# Nanobody swaps against a Spirochaetaceae HPr protein

The target is a phosphotransferase system HPr family protein from Spirochaetaceae: MITRELTVTNPKGIHVRPSGLLYKAALKHQSRIVLSKNGQQADCREIVMILALGAQQGDIITLQVEGPDEVEAAAEIEEIFSLNFMDTD

The starting nanobody binder, numbered sequentially along its chain, is: QVQLQESGGGLEQPGGSLRLSCATSGVTSGIQLYGWYRQAPGKQRELVATFGSSGSTKYADFVEGRFTISRDNAKNTVYLQMNGLRPEDTAVYYCHAVLIDIDADAKYHYWGQGTQVTVSS

A model of the two together, with the target as the first chain:
Amino acid sequence: MITRELTVTNPKGIHVRPSGLLYKAALKHQSRIVLSKNGQQADCREIVMILALGAQQGDIITLQVEGPDEVEAAAEIEEIFSLNFMDTD
Amino acid sequence: QVQLQESGGGLEQPGGSLRLSCATSGVTSGIQLYGWYRQAPGKQRELVATFGSSGSTKYADFVEGRFTISRDNAKNTVYLQMNGLRPEDTAVYYCHAVLIDIDADAKYHYWGQGTQVTVSS
Repeated sequence: MITRELTVTNPKGIHVRPSGLLYKAALKHQSRIVLSKNGQQADCREIVMILALGAQQGDIITLQVEGPDEVEAAAEIEEIFSLNFMDTD
Repeated sequence: QVQLQESGGGLEQPGGSLRLSCATSGVTSGIQLYGWYRQAPGKQRELVATFGSSGSTKYADFVEGRFTISRDNAKNTVYLQMNGLRPEDTAVYYCHAVLIDIDADAKYHYWGQGTQVTVSS
């Protein structure tokens, strides 16, 4: 299992389109990808759970990835965060 | 447009059972979450159970293992099996769906008109 802390840096936070990027990444991997904020967990194969986190700019999100491709899956999620979800607004 | 139609409500005795149905129709692609909510007179609408696109389920604490949410994909129907009914379960039960349109950056909520469940005291 891989655990990371990631910061939401895009101004609008994790709205529908950023949630879609995380959701699509989760569908590509065999590993379970879970994001957490203040004890609230979101399995990224369920886009509504990602949205329910209400993650805003500056929030620290815990990433947990466990499975056969956990290294690749964790790296993809970290990259999405580092690129601010490709969110130009 | 998504349309939700509840059925299966009625009058039951304490300890009895009911199965609620929610038929979904219209453009249902993109629905990511189904839910059952209830509202008793003078109270706020409260979550009972959810059924996620991955098949995951979640229940309010007051359910205490008595209700089960399920979905029949072939019939586009969501169910709430209610066992061990109590007088405090008396409420109007509403079906709910959340549709996500990623490209439009949009989330939509759809509600049925509700079905009455009454448990005699």

All structures and binding effects here are model predictions, and experiments might show otherwise.

## Candidate 1: Ile100Tyr and Asp101Ile

In the binder's CDR3 loop, Ile100 packs against the target's Ile47 and Val48, while Asp101 grazes its Val16. As a result of these swaps, predicted affinity decreases sharply. No reliable pose emerges. Tyrosine may be too bulky for this hydrophobic patch, but either swap could be responsible. The starting design remains the parent sequence.

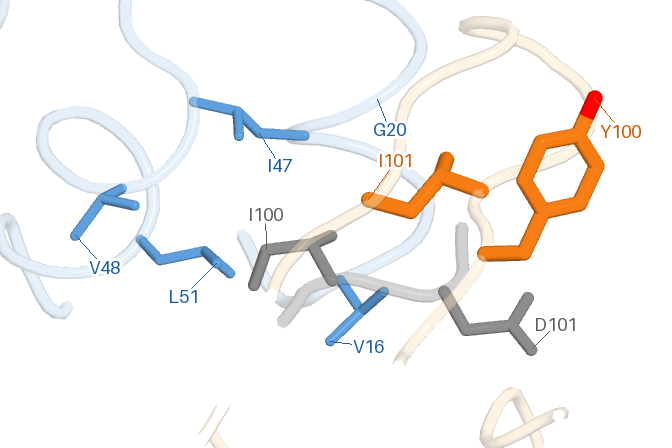
Ile100Tyr and Asp101Ile are shown with target Val16, Ile47 and Val48, with old side chains gray, new ones orange and target residues blue. In every panel, a dashed line is a polar contact in that particular model; a bond that most other predictions lack is treated as absent in the text.

## Candidate 2: Ala106Asn

Ala106 in CDR3 only brushes the target's Val16. If Ala106Asn were made, binding would probably be about the same. Asparagine makes equally faint contact, suggesting that this side chain contributes little. The swap is not kept.

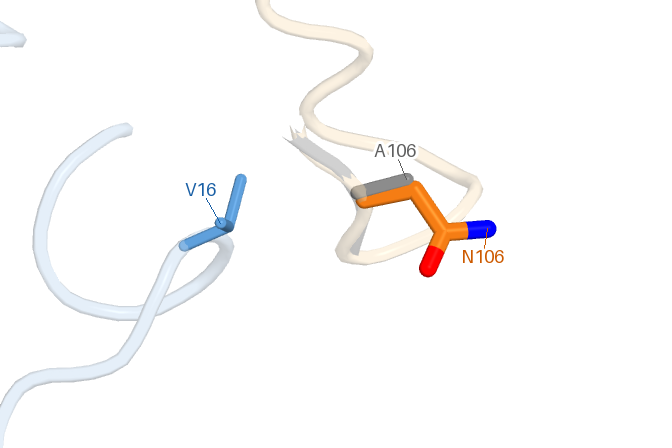
Ala106Asn is shown with target Val16.

## Candidate 3: Ile102Gln

Ile102 in CDR3 rests on the target's Gly20 and Ile47. Predicted affinity following Ile102Gln turns out far lower, and the binder has no dependable placement. Glycine leaves room on a helix surface for a snug nonpolar partner, a role that a polar amide probably fills poorly. Ile102 stays.

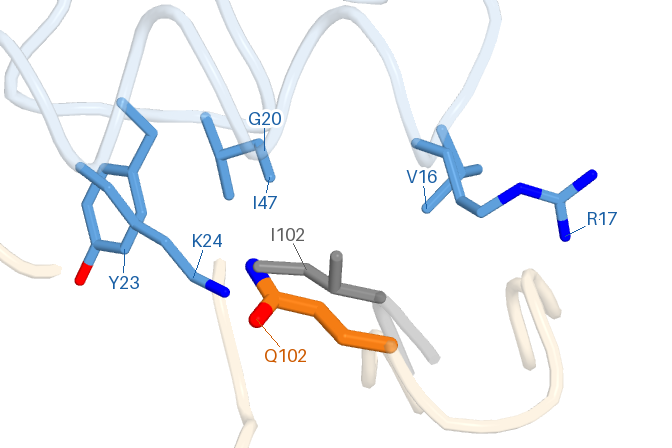
Ile102Gln, overlaid on the parent's pose, is shown with target Arg17, Gly20 and Ile47.

## Candidate 4: Gln32Lys and Val98Arg

Gln32 in CDR1 lies against the target's Ile47, and Val98 in CDR3 against its Val48. In this variant, the modelled interaction is greatly weakened. The pose becomes uncertain. Both swaps bring long, charged side chains to nonpolar surface, a plausible penalty that cannot be assigned to either alone. Both are dropped.

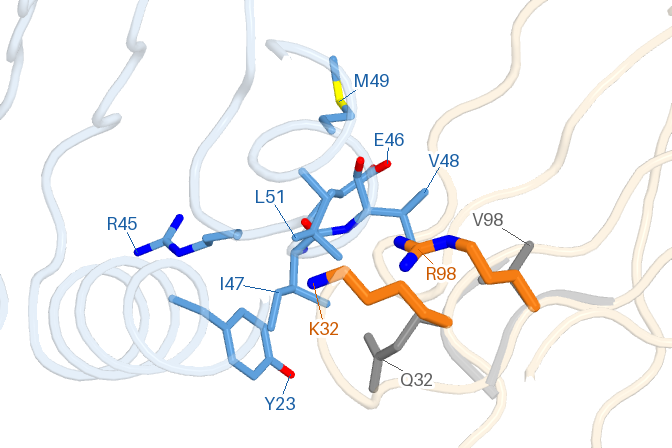
Gln32Lys and Val98Arg, overlaid on the parent's pose, are shown with target Ile47 and Val48.

## Candidate 5: Asp103Glu and His109Asp

In CDR3, Asp103 skims the target's Arg17, and His109 has no consistent target contact. This variant's engagement with the target likely intensifies. Glu103 makes a backbone hydrogen bond with Arg17, and binder Ser54 gains one with the target's Glu46, while Asp109 stays out of contact. The loops may settle better, though the two swaps' contributions cannot be separated. This becomes the parent sequence.

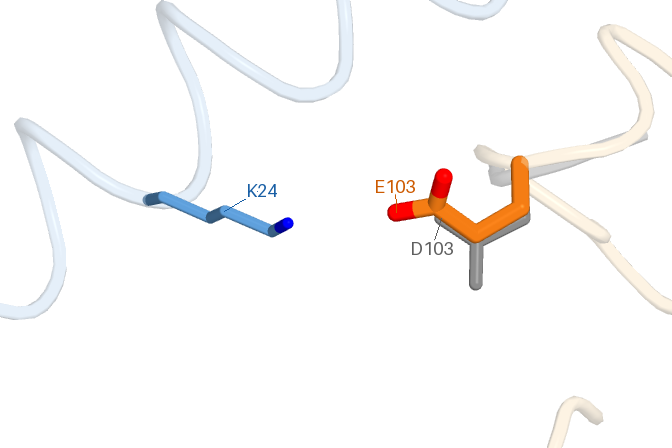
Asp103Glu is shown with target Lys24.

## Candidate 6: Lys107Val

Lys107 in CDR3 lightly touches the target's Val16 and Leu51. As a result of Lys107Val, predicted affinity falls steeply, with no trustworthy pose. Such faint contacts do not explain the loss; lysine may help support the loop's shape. Lys107 is retained.

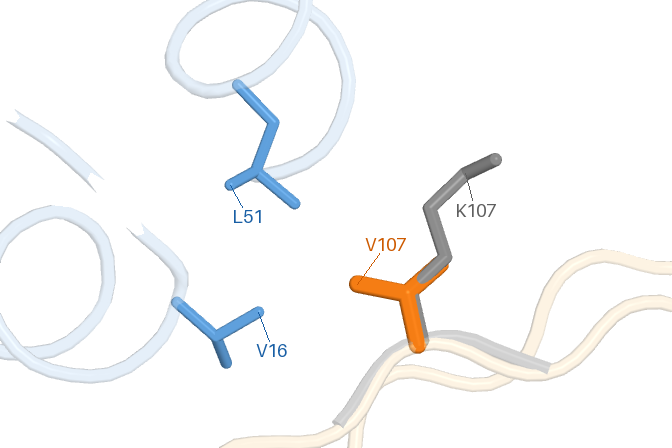
Lys107Val, overlaid on the parent's pose, is shown with target Val16 and Leu51.

## Candidate 7: Ala104Trp

Ala104 in CDR3 has only glancing contact with the target's Arg17. If Ala104Trp were made, binding would probably be compromised. Tryptophan can stack against arginine, but here it remains barely in contact, perhaps adding bulk without useful packing. The parent sequence stands.

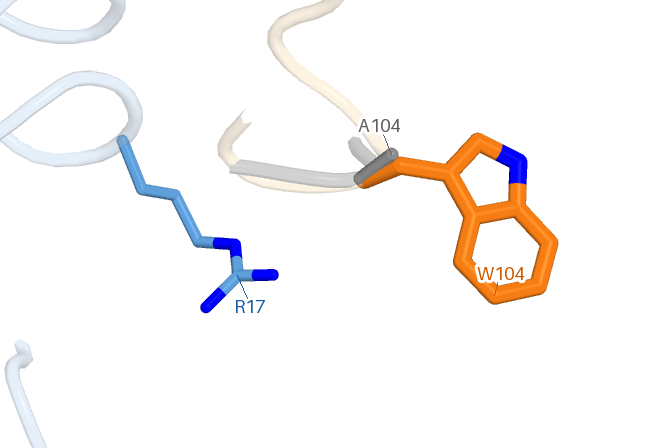
Ala104Trp is shown with target Arg17.

## Candidate 8: Ile102Phe

In the current parent sequence, Ile102 packs against the target's Arg17, Gly20 and Ile47. Computed affinity following Ile102Phe turns out much lower. The ring still meets Gly20 and Ile47 but trades Arg17 for Val16. Together with the glutamine result, this suggests that the site needs a particular shape as well as hydrophobicity. The swap is discarded.

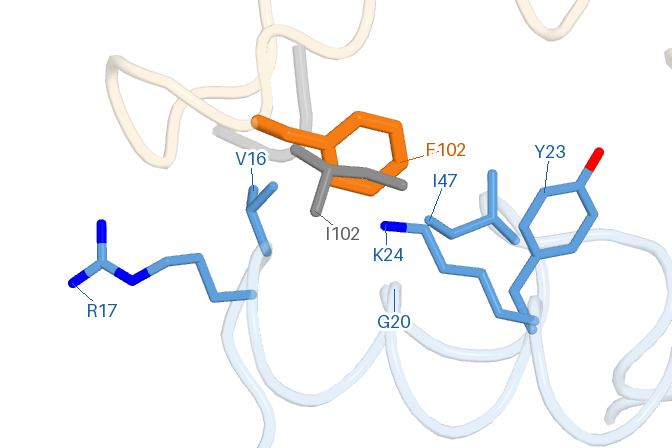
Ile102Phe is shown with target Val16, Arg17, Gly20 and Ile47.

## Candidate 9: Asp105Asn

Asp105 in CDR3 hydrogen-bonds to the target's His15 and to the backbone of its Val16 and Arg17, and packs against His15 and Arg17. In the Asp105Asn variant, the predicted interaction is weakened. Asparagine keeps the bonds to His15 and Arg17 but loses the Val16 bond and the His15 packing. A carboxylate accepts hydrogen bonds through both oxygens, which probably suits these backbone NH groups better than a neutral amide does. Asp105 stays.

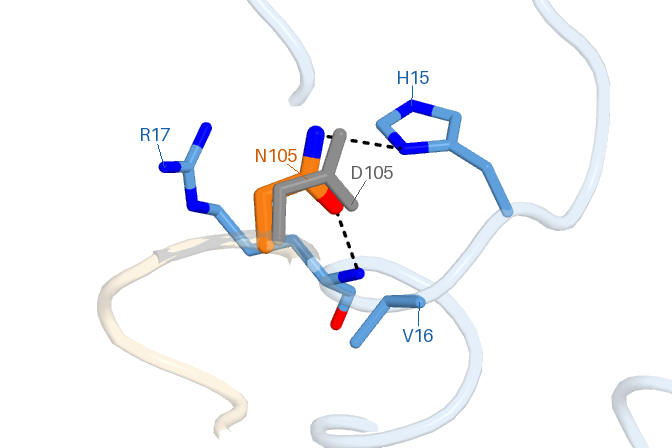
Asp105Asn is shown with target His15, Val16 and Arg17.

## Candidate 10: Gly52Ala and Ala104Leu

Gly52 in CDR2 grazes the target's Glu46, and Ala104 grazes its Arg17. This variant's engagement likely fades. Both contacts remain marginal, and binder Ser54 loses its backbone hydrogen bond with Glu46. A methyl group at 52 might shift CDR2, or leucine might share tryptophan's difficulty at 104. Neither swap is kept.

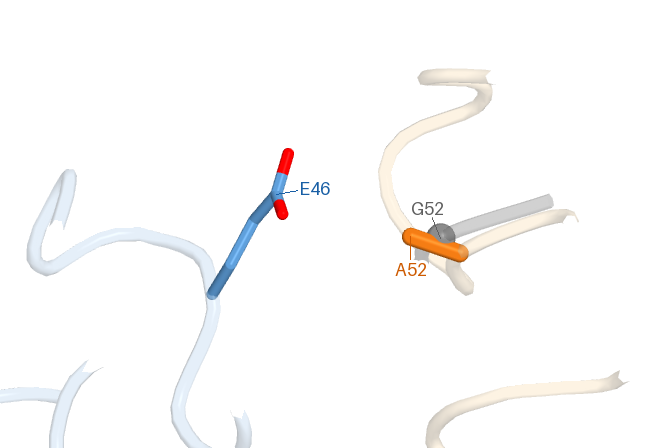
Gly52Ala is shown with target Glu46.

## Candidate 11: Ile102Leu and Glu103Asp

Ile102 sits against the target's Arg17, Gly20 and Ile47, and Glu103 has a backbone hydrogen bond with Arg17. As a result of these swaps, modelled affinity decreases. Asp103 preserves that bond. Leu102 packs against Val16 and Gly20 and forms its own backbone bond with Arg17, but leaves Ile47. The altered branching may fit less well, although the reversal at 103 could also matter. The parent sequence is unchanged.

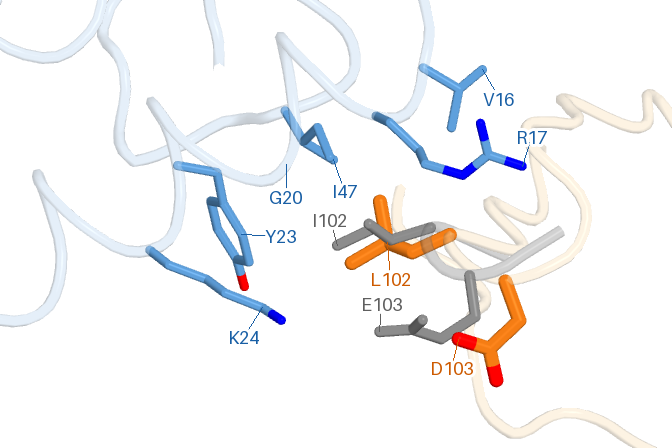
Ile102Leu and Glu103Asp are shown with target Val16, Arg17, Gly20 and Ile47.

## Candidate 12: Ala106Glu

Binder Ala106 lies at the fringe of the target's Val16. If Ala106Glu were made, binding would probably be essentially unaffected. Like asparagine, glutamate hardly meets Val16, so its charge probably stays exposed to solvent. The swap is not carried forward.

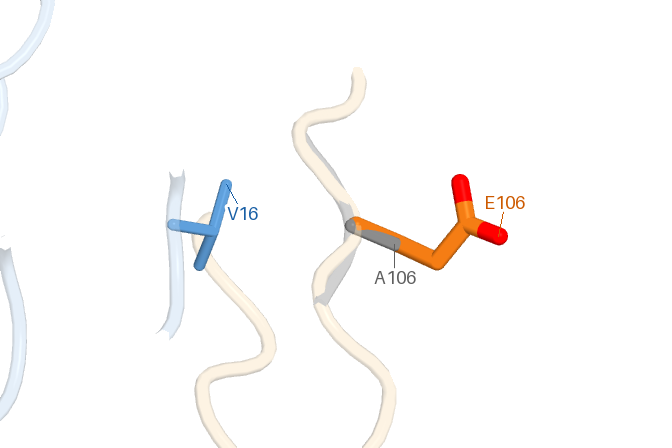
Ala106Glu is shown with target Val16.

## Candidate 13: Glu103Lys and Asp105Asn

Glu103 makes a backbone hydrogen bond with the target's Arg17, while Asp105 bonds to its His15, Val16 and Arg17. Predicted affinity following these swaps turns out far lower. Lys103 keeps the backbone bond, and Asn105 again loses Val16. Binder Ile100 gains packing with the target's Leu51, but binder Ser54 loses its backbone bond with the target's Glu46. The drop exceeds that of Asp105Asn alone, suggesting that positive charge near Arg17 adds a penalty. Both swaps are dropped.

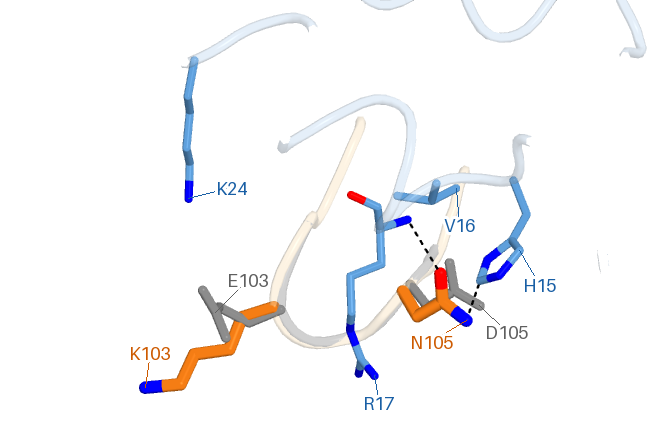
Glu103Lys and Asp105Asn are shown with target His15, Val16, Arg17 and Lys24.

## Candidate 14: Ser56Gln

Ser56 in CDR2 hydrogen-bonds to the target's Glu46. In the Ser56Gln variant, the modelled interaction is strengthened. Glutamine bonds instead to the target's Asp43, on a strand. Its longer reach probably lets CDR2 engage another acidic residue while binder Ser54 continues to hold Glu46. This becomes the parent sequence.

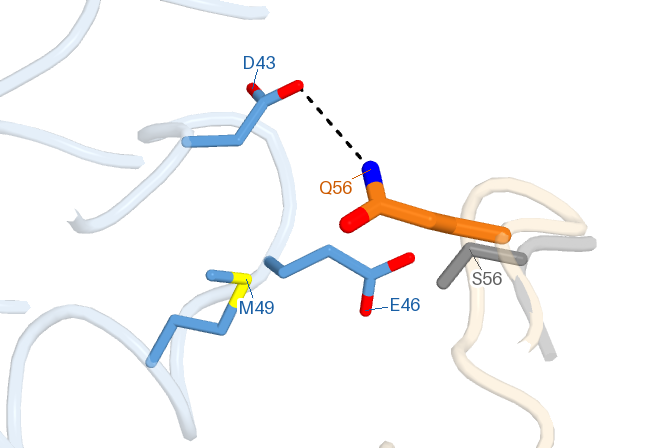
Ser56Gln is shown with target Asp43, Glu46 and Met49.

## Candidate 15: Ser54Phe and Asp105Ser

Ser54 in CDR2 packs against and hydrogen-bonds to the target's Glu46, and Asp105 bonds to its His15, Val16 and Arg17. This variant's engagement likely fades markedly. Phe54 moves onto the target's Leu27 and Arg45, and Ser105 only skims the former partners of Asp105. Binder Gln56 gains a bond to Glu46, but binder Ser53 loses its backbone bond there and binder Ile102 slips off Arg17. Disrupting both polar anchors probably outweighs the new contacts. Neither swap is kept.

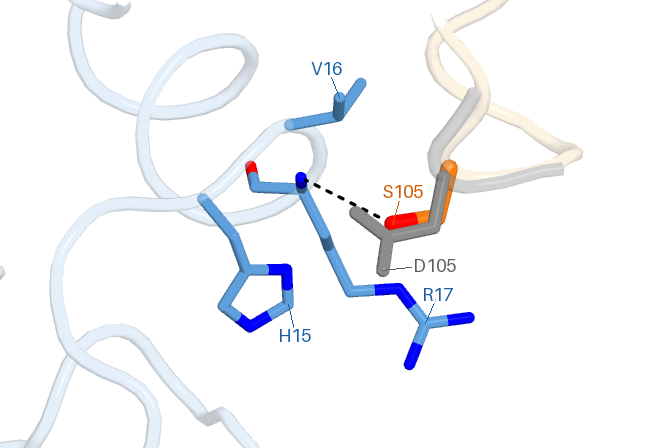
Asp105Ser is shown with target His15, Val16 and Arg17.

## Candidate 16: Gly52Phe and Ile100Tyr

Gly52 brushes the target's Glu46, and Ile100 now packs against its Ile47. As a result of these swaps, predicted affinity drops heavily, and no convincing pose is found. Either ring could crowd the interface. Both candidates containing Tyr100 fare this way, but neither tests it alone. The parent sequence stands.

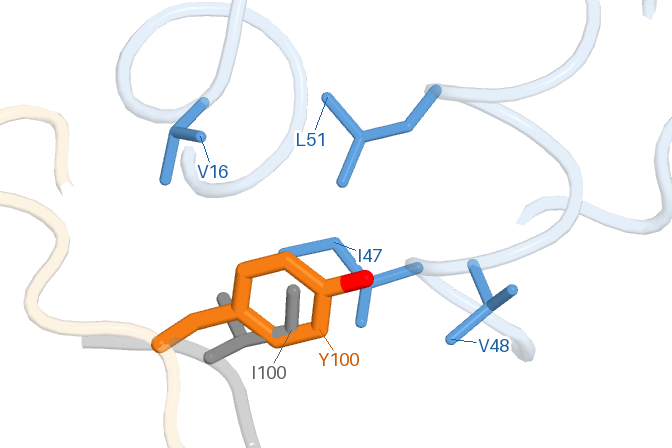
Ile100Tyr is shown with target Val16, Ile47, Val48 and Leu51.

## Candidate 17: Asp105Asn with Gln56 present

Binder Asp105 still bonds to the target's His15, Val16 and Arg17. If Asp105Asn were made in this parent sequence, binding would probably be impaired. The Val16 bond and His15 packing disappear again. Binder Ile102 also leaves Arg17, while binder Ile100 picks up the target's Leu51. The repeated loss supports a preference for the carboxylate, and Asp105 stays.

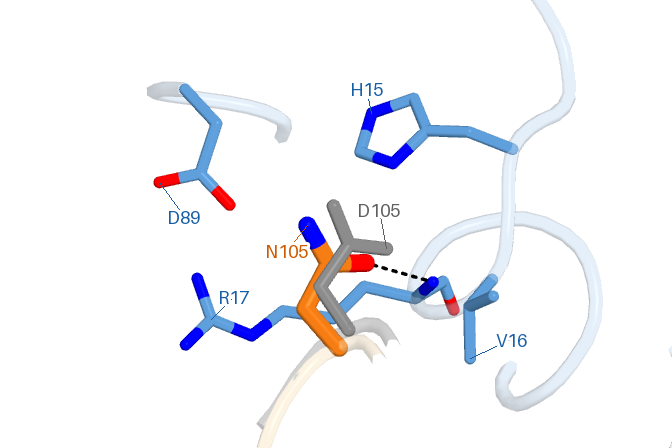
Asp105Asn is shown with target His15, Val16, Arg17 and Asp89.

## Candidate 18: Ala106Pro

Ala106, next to Asp105 in CDR3, scarcely contacts the target's Val16. Computed affinity following Ala106Pro turns out far lower, with no reliable pose. Since asparagine and glutamate are tolerated, the likely cause is proline's constrained backbone, which could displace Asp105. The swap is discarded.

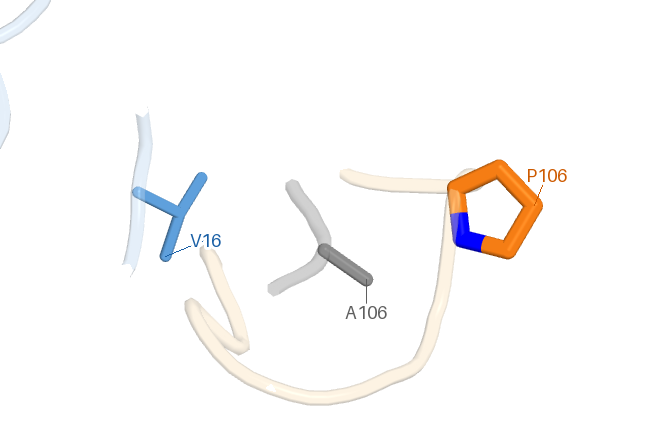
Ala106Pro, overlaid on the parent's pose, is shown with target Val16.

## The resulting design

Candidate 14 is the best overall, carrying Ser56Gln, Asp103Glu and His109Asp. It is predicted to bind far better than the starting design, with a confidently modelled interface.

Its sequence is: QVQLQESGGGLEQPGGSLRLSCATSGVTSGIQLYGWYRQAPGKQRELVATFGSSGQTKYADFVEGRFTISRDNAKNTVYLQMNGLRPEDTAVYYCHAVLIDIEADAKYDYWGQGTQVTVSS

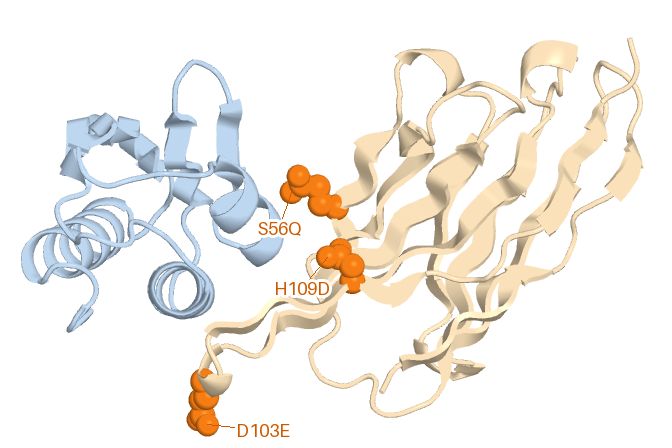
The whole final complex shows the target in pale blue and the binder in pale orange, with side chains that differ from the start as orange spheres.

## What this target wants from a binder

The predictions favor a closely fitted hydrophobic center between two polar anchors. In the center, binder Ile102 covers the target's Gly20 and Ile47, where isoleucine fares better than glutamine or phenylalanine. Binder Gln32, Leu33, Val98 and Ile100 complete the packing on the target's Ile47 and Val48.

At the target's His15, Val16 and Arg17, the predictions favor aspartate at binder position 105, with an acidic neighbor, Glu103. On the other side, binder Ser53 and Ser54 hydrogen-bond to the target's Glu46, and the longer donor Gln56 reaches its Asp43.

In the binder, the predictions argue against neutralizing Asp105, putting lysine at 103, enlarging Ala104, replacing Lys107 with valine, or placing proline at 106, a position that otherwise accepts the polar residues tried. Positive charges at 32 and 98, aromatic rings at 54 and 100, and added bulk at 52 also look unfavorable, though these are tested only in paired swaps.